# Designing a minibinder for an integrase SSV1 C-terminal domain-containing protein

The target is an integrase SSV1 C-terminal domain-containing protein from the TACK group.

Target sequence: MSEPKRSLYPWEVELLNTERRLWVKARTGEWVRRYLMFNGPSSVYEMFNEYKQYILAAKEAGYLKKTRKMPTFSSFAHFIYKLRKAGFIRKLTDDEMRKMGIDQTPLMRGGSPSYFPRSYVTITPLGMRADSWLNVYHRMRRGEL

Starting binder sequence: MRKLSPEELERLEREYERDVREIMDELKEELKDLGLSEEEIMRIVEEAKEEQEELFREYIASL

Predicted starting complex, target first:
């Protein structure tokens, strides 16, 4: 079993204790909401790596079963896509990334430089409202998202 | 940054291809249930697939 690289953040402990009865995807949505509120705009892959550490740390601390399947990148990215289409998060514009100093230098792959735009997302005013996420939960449960 | 072995890269690509296929099939069914036309469904699914591909390439490049 992989060990986490960090312990749970205090807000992650609060989430696990307060939202124990929530459906798994609803808890994931609340994690994304709190992550973006605390850290600001973030790339999808950085969030995914932190989300994996959250799951691992929660398993280690006994909040989640050790046998729980780890998320794949594509499943997490699709969840972010649904949240974006529902209006809870949005992509940053190029101007916003530039003003924040986000590095857009091409990433090296296979010894050749290539340009891969870094996709950053941020929370919207709709996403900041905790009660708005109940609609996401209900729609996901019915398969509408 | 850590370099991926050819075997690790191949595994991630197979996982990606399998996952995206399942995700797009689910999305198609959800859109059919909403009553969208076939043309609208395929446009939305293709957009979603392109975004997955872009994000996956960014993810792989970050490893």
């Amino acid at each position: 079993m992989s060990e986490p690289k960090r312990s749970l953040y205090p807000w992650e402990v609060e989430l696990l204790n307060t939202e124990r009865r929530l459906w798994v995807k609803a808890r994931t949505g609340e994690w994304v909401r709190r992550y973006l509120m605390f850290n600001g705009p973030s790339s999808v892959y950085e969030m995914f790596n932190e989300y994996k550490q959250y799951i691992l740390a929660a398993k280690e601390a006994g909040y989640l079963k050790k046998t729980r399947k780890m998320p794949t990148f594509s499943s997490f990215a699709h969840f972010i896509y649904k949240l974006r289409k529902a209006g809870f998060i949005r992509k940053l514009t190029d101007d916003e990334m530039r003003k924040m100093g986000i590095d857009q230098t091409p990433l090296m792959r296979g010894g050749s430089p290539s340009y891969f735009p870094r996709s950053y997302v941020t929370i919207t005013p709709l996403g900041m409202r905790a009660d708005s996420w109940l609609n996401v939960y209900h729609r996901m449960r019915r398969g509408e998202l | 940054m850590r370099k991926l072995s050819p075997e690790e890269l191949e595994r991630l690509e197979r996982e990606y291809e399998r996952d995206v296929r399942e995700i797009m099939d689910e999305l198609k069914e959800e859109l059919k249930d909403l009553g969208l036309s076939e043309e609208e469904i395929m446009r939305i699914v293709e957009e979603a697939k392109e975004e997955q591909e872009e994000l996956f390439r960014e993810y792989i490049a970050s490893l």

All structures and binding outcomes here are computed predictions, not measurements.

## Round 1: E47D

When you put E47D into the binder, predicted affinity rises sharply. The starting design has no reliable placement on the target. With the shorter side chain, Asp47 in the binder's second helix forms a hydrogen bond to target Tyr81 and a salt bridge to Lys85, which may anchor the helix. This variant becomes the running best.

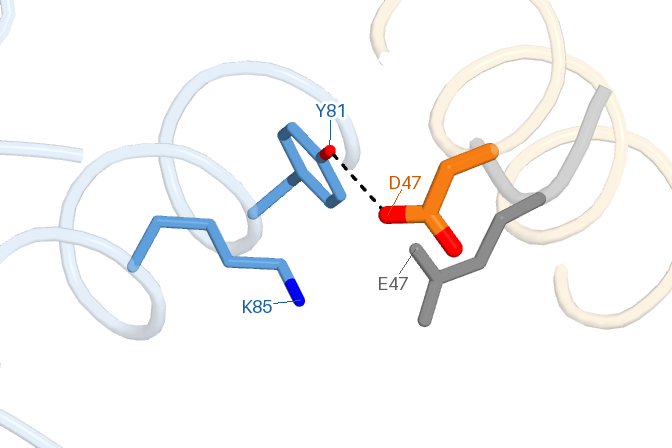
E47D beside target Tyr81 and Lys85, with the old side chain gray, the new one orange and target residues blue. Dashes in these pictures mark polar contacts in a single prediction; the text follows the consensus of the predictions, so the two can differ.

## Round 2: E15D, E51Q and L55F

In the computational screen, E15D, E51Q and L55F are predicted to weaken binding greatly. Binder position 15 loses touch with target Thr72, and neutral Gln51 trades salt bridges to target Arg84 and Lys91 for a hydrogen bond to Arg84. Phe55 reaches more target surface than leucine, but apparently does not compensate. The set is dropped.

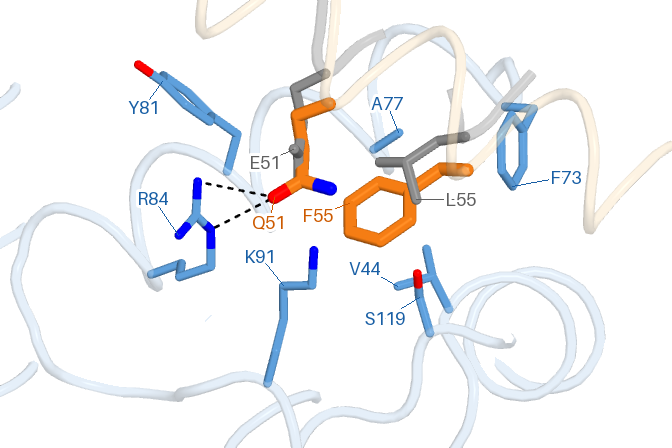
L55F and E51Q near target Val44, Phe73, Arg84 and Lys91.

## Round 3: D19S, Y59W and A61G

Modeling suggests that with D19S, Y59W and A61G the binder loses much of its affinity. In the running best, Asp19 hydrogen-bonds to target Thr72, and Tyr59 rests against target Tyr45, Phe48 and Phe73. The rejected variant has no dependable placement. Tryptophan may crowd that aromatic patch, or glycine may loosen the helix.

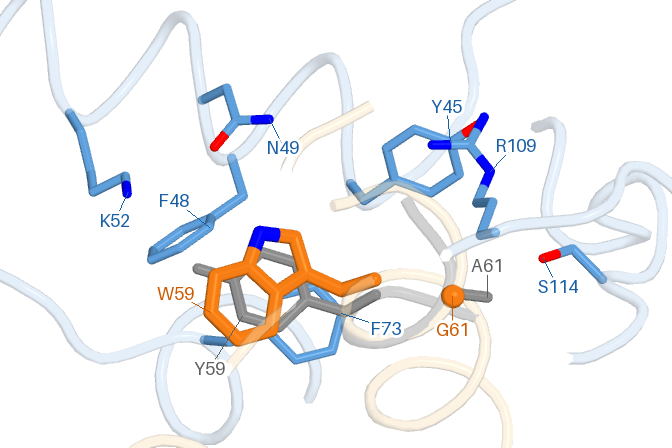
Y59W and A61G, laid onto the earlier pose, near target Tyr45, Phe48, Phe73 and Arg109.

## Round 4: I23T, E26K and E58H

According to the prediction, the I23T, E26K, E58H variant binds far worse than the running best. Binder Ile23 normally lies against target Ser74 and His78, Glu58 hydrogen-bonds to target Ser119, and Glu26 has no stable partner. The position of the discarded variant is uncertain, perhaps because both contacting side chains change.

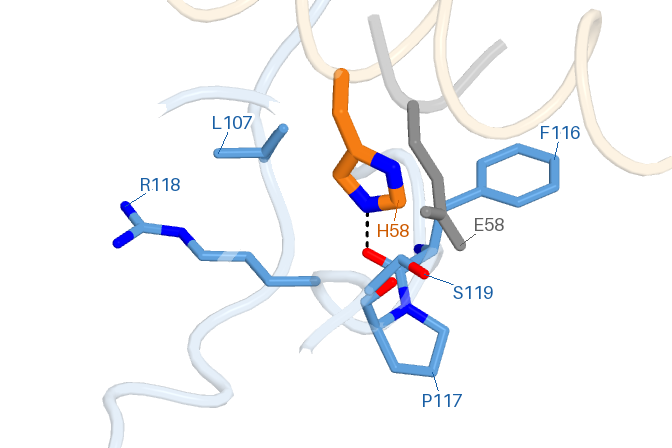
E58H beside target Pro117, Arg118 and Ser119.

## Round 5: V20I, L34H and S62Q

What V20I, L34H and S62Q produce is much weaker predicted binding. Before the change, binder Val20 grazes target Ser74, Leu34 meets Gly143, and Ser62 meets Tyr45. Afterward the binder cannot be placed reliably, and these modest contacts do not reveal why. None is kept.

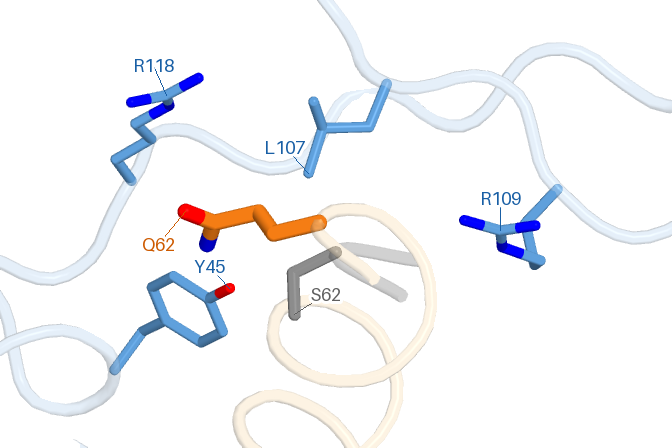
S62Q near target Tyr45 and Arg109.

## Round 6: K3L, L34F and E58Y

Put K3L, L34F and E58Y into the binder and predicted affinity falls steeply. Binder Lys3 has no lasting target contact, while Leu34 touches target Gly143 and Glu58 lies along Pro117 and Ser119. The variant finds no clear docking position and is dropped. A rigid ring at 58 may fit that target loop poorly.

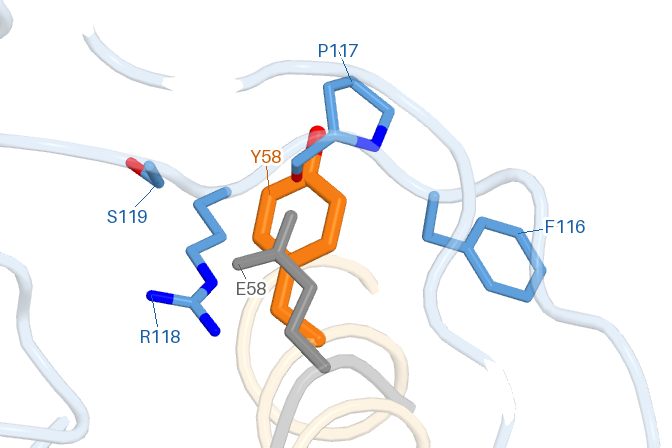
E58Y beside the target loop from Phe116 to Ser119.

## Round 7: E51F

The screen predicts that E51F alone weakens binding greatly. Binder Phe51 lies against target Ile80, Tyr81 and Arg84, but cannot replace glutamate's salt bridges to Arg84 and Lys91. The binder's first helix also loses contact with target Thr72 and Gly143. The new nonpolar contact seems not to repay these losses, and the running best stands.

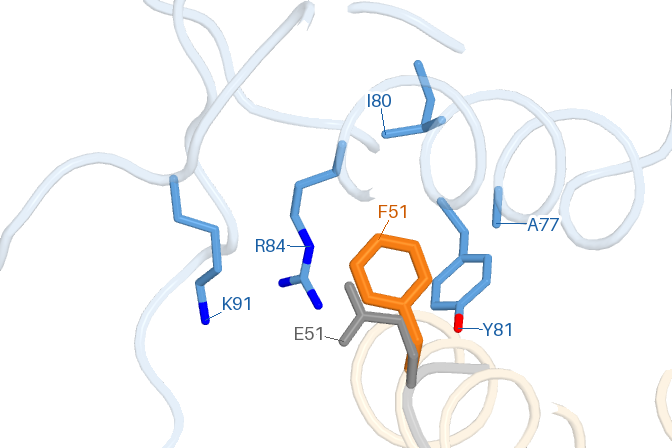
E51F among target Ile80, Tyr81, Arg84 and Lys91.

## Round 8: S62A

With S62A, modeling suggests that the binder loses affinity. Both serine and alanine at this position, near the binder's C-terminus, touch target Tyr45, so the contacts do not explain the decline. Serine stays.

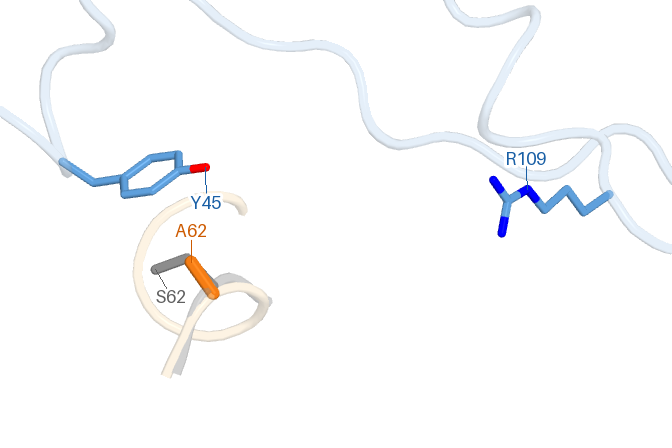
S62A near target Tyr45 and Arg109.

## Round 9: I44Y, A48E and Q52R

The I44Y, A48E, Q52R variant is predicted to bind far worse than the running best. Binder Ile44 brushes target Tyr81, Ala48 sits against it, and Gln52 hydrogen-bonds to Ser74, including its backbone. All the replacements are larger and may crowd the helix, leaving no trustworthy placement. They are discarded.

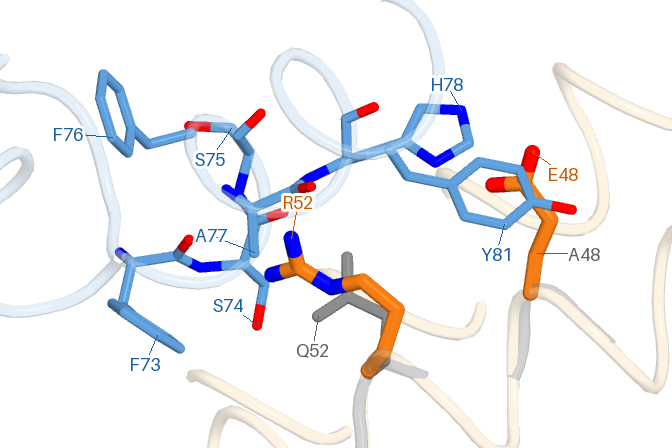
Q52R and A48E, laid onto the earlier pose, near target Ser74, His78 and Tyr81.

## Round 10: L27F, E51F and L55A

L27F, E51F and L55A together yield tighter predicted binding. Where binder Leu27 only skimmed target His78, Phe27 covers His78, Tyr81 and Lys82. Phe51 again gives up its salt bridges but now also reaches target Val44, and binder Asp47 pairs with Arg84. Ala55 retains leucine's contacts with target Val44 and Phe73.

Since E51F alone lowered predicted affinity, context matters: Ala55, one helical turn away, may make room for the ring, or Phe27 may supply the gain. All three mutations enter the running best.

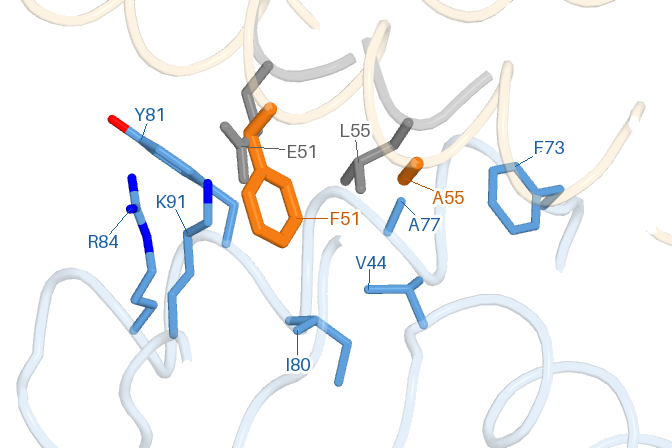
E51F and L55A near target Val44, Phe73, Ile80 and Tyr81.

## Round 11: D19P, A48V and F56L

When you introduce D19P, A48V and F56L, predicted affinity drops sharply. Binder Asp19 makes only glancing target contact, while Ala48 meets target Tyr81 and Phe56 meets Phe73. The rejected variant has no settled position. Proline could disrupt the first helix, and branched valine could crowd the target's tyrosine.

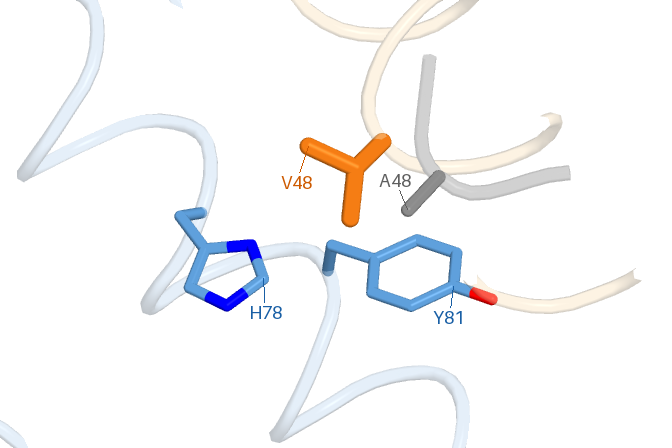
A48V, laid onto the earlier pose, near target His78 and Tyr81.

## Round 12: F51Q

In the screen, F51Q is predicted to weaken binding greatly. Binder Phe51 nestles among target Val44, Ile80, Tyr81 and Arg84, whereas the glutamine variant cannot be docked reliably. This single change suggests that the binder now depends on the nonpolar ring, which is retained.

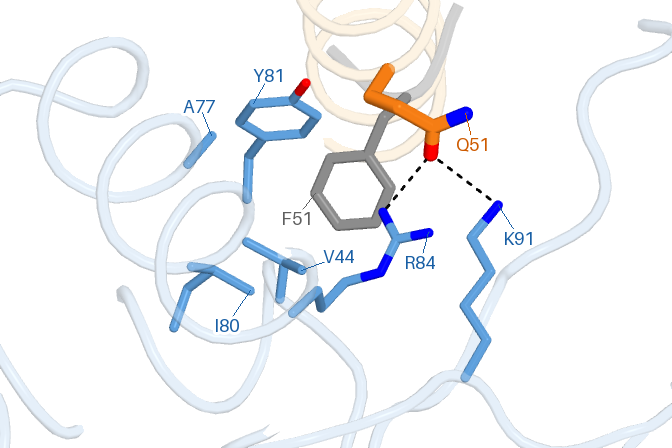
F51Q among target Val44, Ile80, Tyr81 and Arg84.

## Round 13: V20I, I23L and A48R

Modeling indicates that V20I, I23L and A48R cost the binder much of its affinity. Binder Val20 and Ile23 face target Ser74, with Ile23 also touching Ser75 and His78. The variant's placement is unresolved, possibly because arginine is too large for Ala48's spot against target Tyr81. The set is left behind.

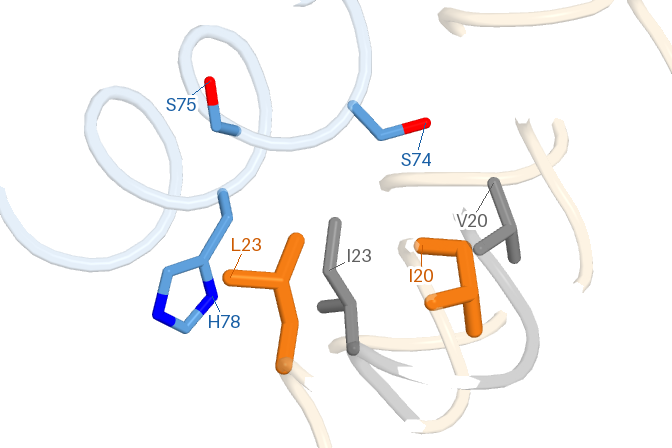
I23L and V20I near target Ser74, Ser75 and His78.

## Round 14: F27G and Y59H

By the prediction, the F27G, Y59H variant binds far worse than the running best. Glycine removes the binder's ring from target His78, Tyr81 and Lys82, while histidine offers less nonpolar surface to target Tyr45, Phe48 and Phe73. Either could explain why no credible complex emerges, and neither is kept.

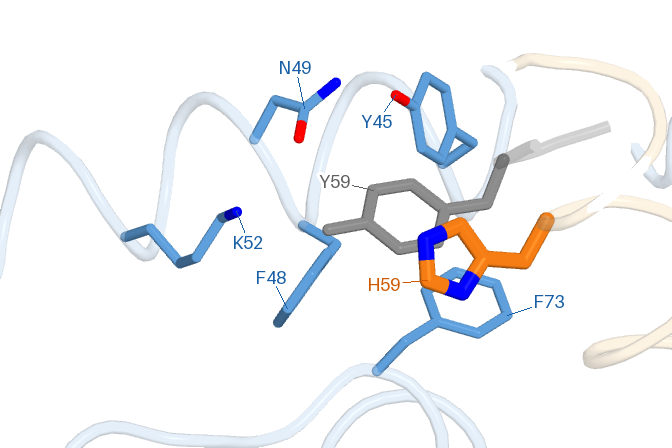
Y59H beside target Tyr45, Phe48 and Phe73.

## Round 15: A55P

What A55P produces is much weaker predicted binding. Binder Pro55 keeps alanine's contacts with target Val44 and Phe73 and adds Ser119, and binder Tyr59 gains a hydrogen bond to target Lys52. The contacts therefore do not explain the loss. Proline lacks a backbone amide hydrogen and may strain the helix. Alanine stays.

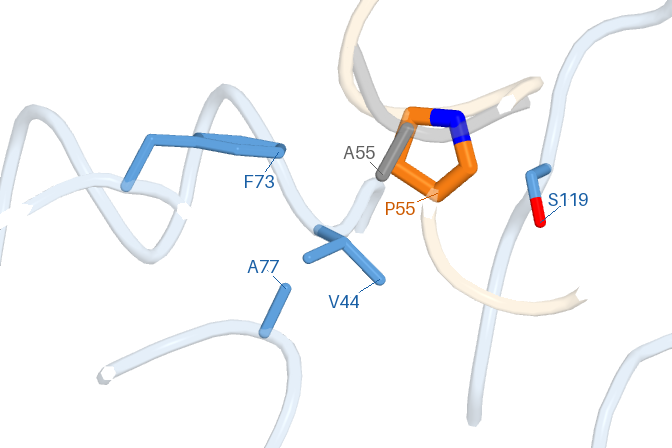
A55P near target Val44, Phe73 and Ser119.

## Round 16: F27Y and A48V

Put F27Y and A48V into the binder and predicted affinity falls a long way. Both original binder residues touch target Tyr81, and the variant has no convincing placement. An added hydroxyl or a branched side chain may not fit there, though the effects cannot be separated. The pair is dropped.

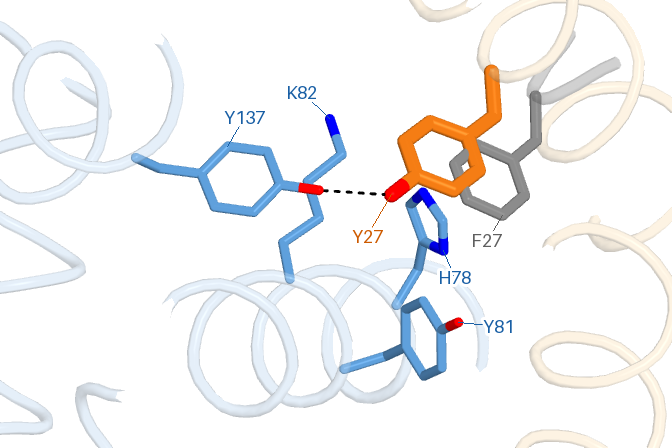
F27Y near target His78, Tyr81 and Lys82.

## Round 17: L34E and E58M

The screen predicts that L34E and E58M strengthen binding. Binder Met58 gives up glutamate's hydrogen bonds to the target backbone at Arg118 and Ser119, but still touches those residues and Tyr45, and adds Tyr120. Binder Phe51 now reaches target Val121, and Ile44 meets Lys85. Position 34 only skims the target's C-terminal tail before and after. Flexible, nonpolar methionine is thus the likelier contributor, although neither mutation is tested alone. Both join the running best.

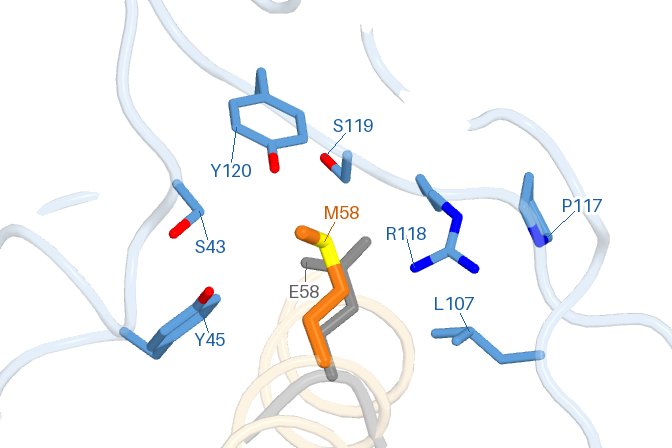
E58M among target Tyr45, Arg118, Ser119 and Tyr120.

## Round 18: Y16L, F51V and S62D

With Y16L, F51V and S62D, modeling suggests a large loss of affinity. Binder Tyr16 grazes target Ser74, and Ser62 touches Tyr45. Valine is probably too short to fill Phe51's site around target Val44, Ile80 and Val121, though the other mutations may share responsibility. The variant cannot be placed with confidence and is dropped.

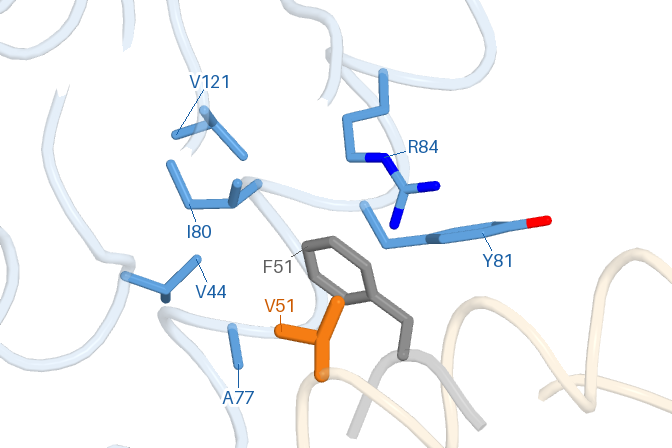
F51V among target Val44, Ile80, Tyr81 and Val121.

## The final design

The best design comes from round 17 and carries L27F, L34E, E47D, E51F, L55A and E58M. It has a confidently modeled interface and is predicted to bind far better than the start.

Final binder sequence: MRKLSPEELERLEREYERDVREIMDEFKEELKDEGLSEEEIMRIVEDAKEFQEEAFRMYIASL

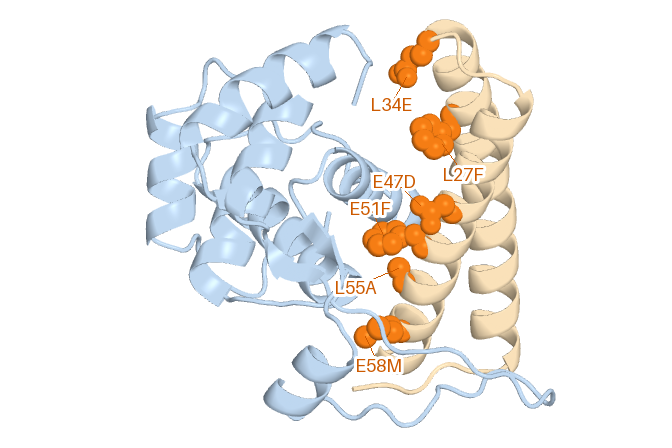
The final complex, with the target pale blue, the binder pale orange and side chains that differ from the start as orange spheres.

## What this target wants from a binder

The predictions favor a largely nonpolar center on the binder's second helix. Phe51 fills the site around target Val44, Ile80, Tyr81 and Val121, but is favored only in the company of Phe27 and Ala55. Binder Phe56 and Tyr59 meet target Phe73, with Tyr59 also covering Tyr45 and Phe48, and flexible Met58 follows the target loop from Arg118 to Tyr120. From the first helix, Ile23 and Phe27 flank target His78.

Polar groups surround this center. Binder Asp47, the clearest single gain, engages target Tyr81 and Arg84, while Gln52 hydrogen-bonds to target Ser74. Binder Glu13, Glu30 and Glu54 pair with target Arg109, Lys82 and Lys91, respectively.

The models favor alanine at binder positions 48 and 55 and serine at 62. Single mutations argue against glutamine at 51, proline at 55 and alanine at 62. Larger residues at 48, rings at 58 and replacements for Phe27 or Tyr59 also look unfavorable, although that evidence comes only from combined mutations.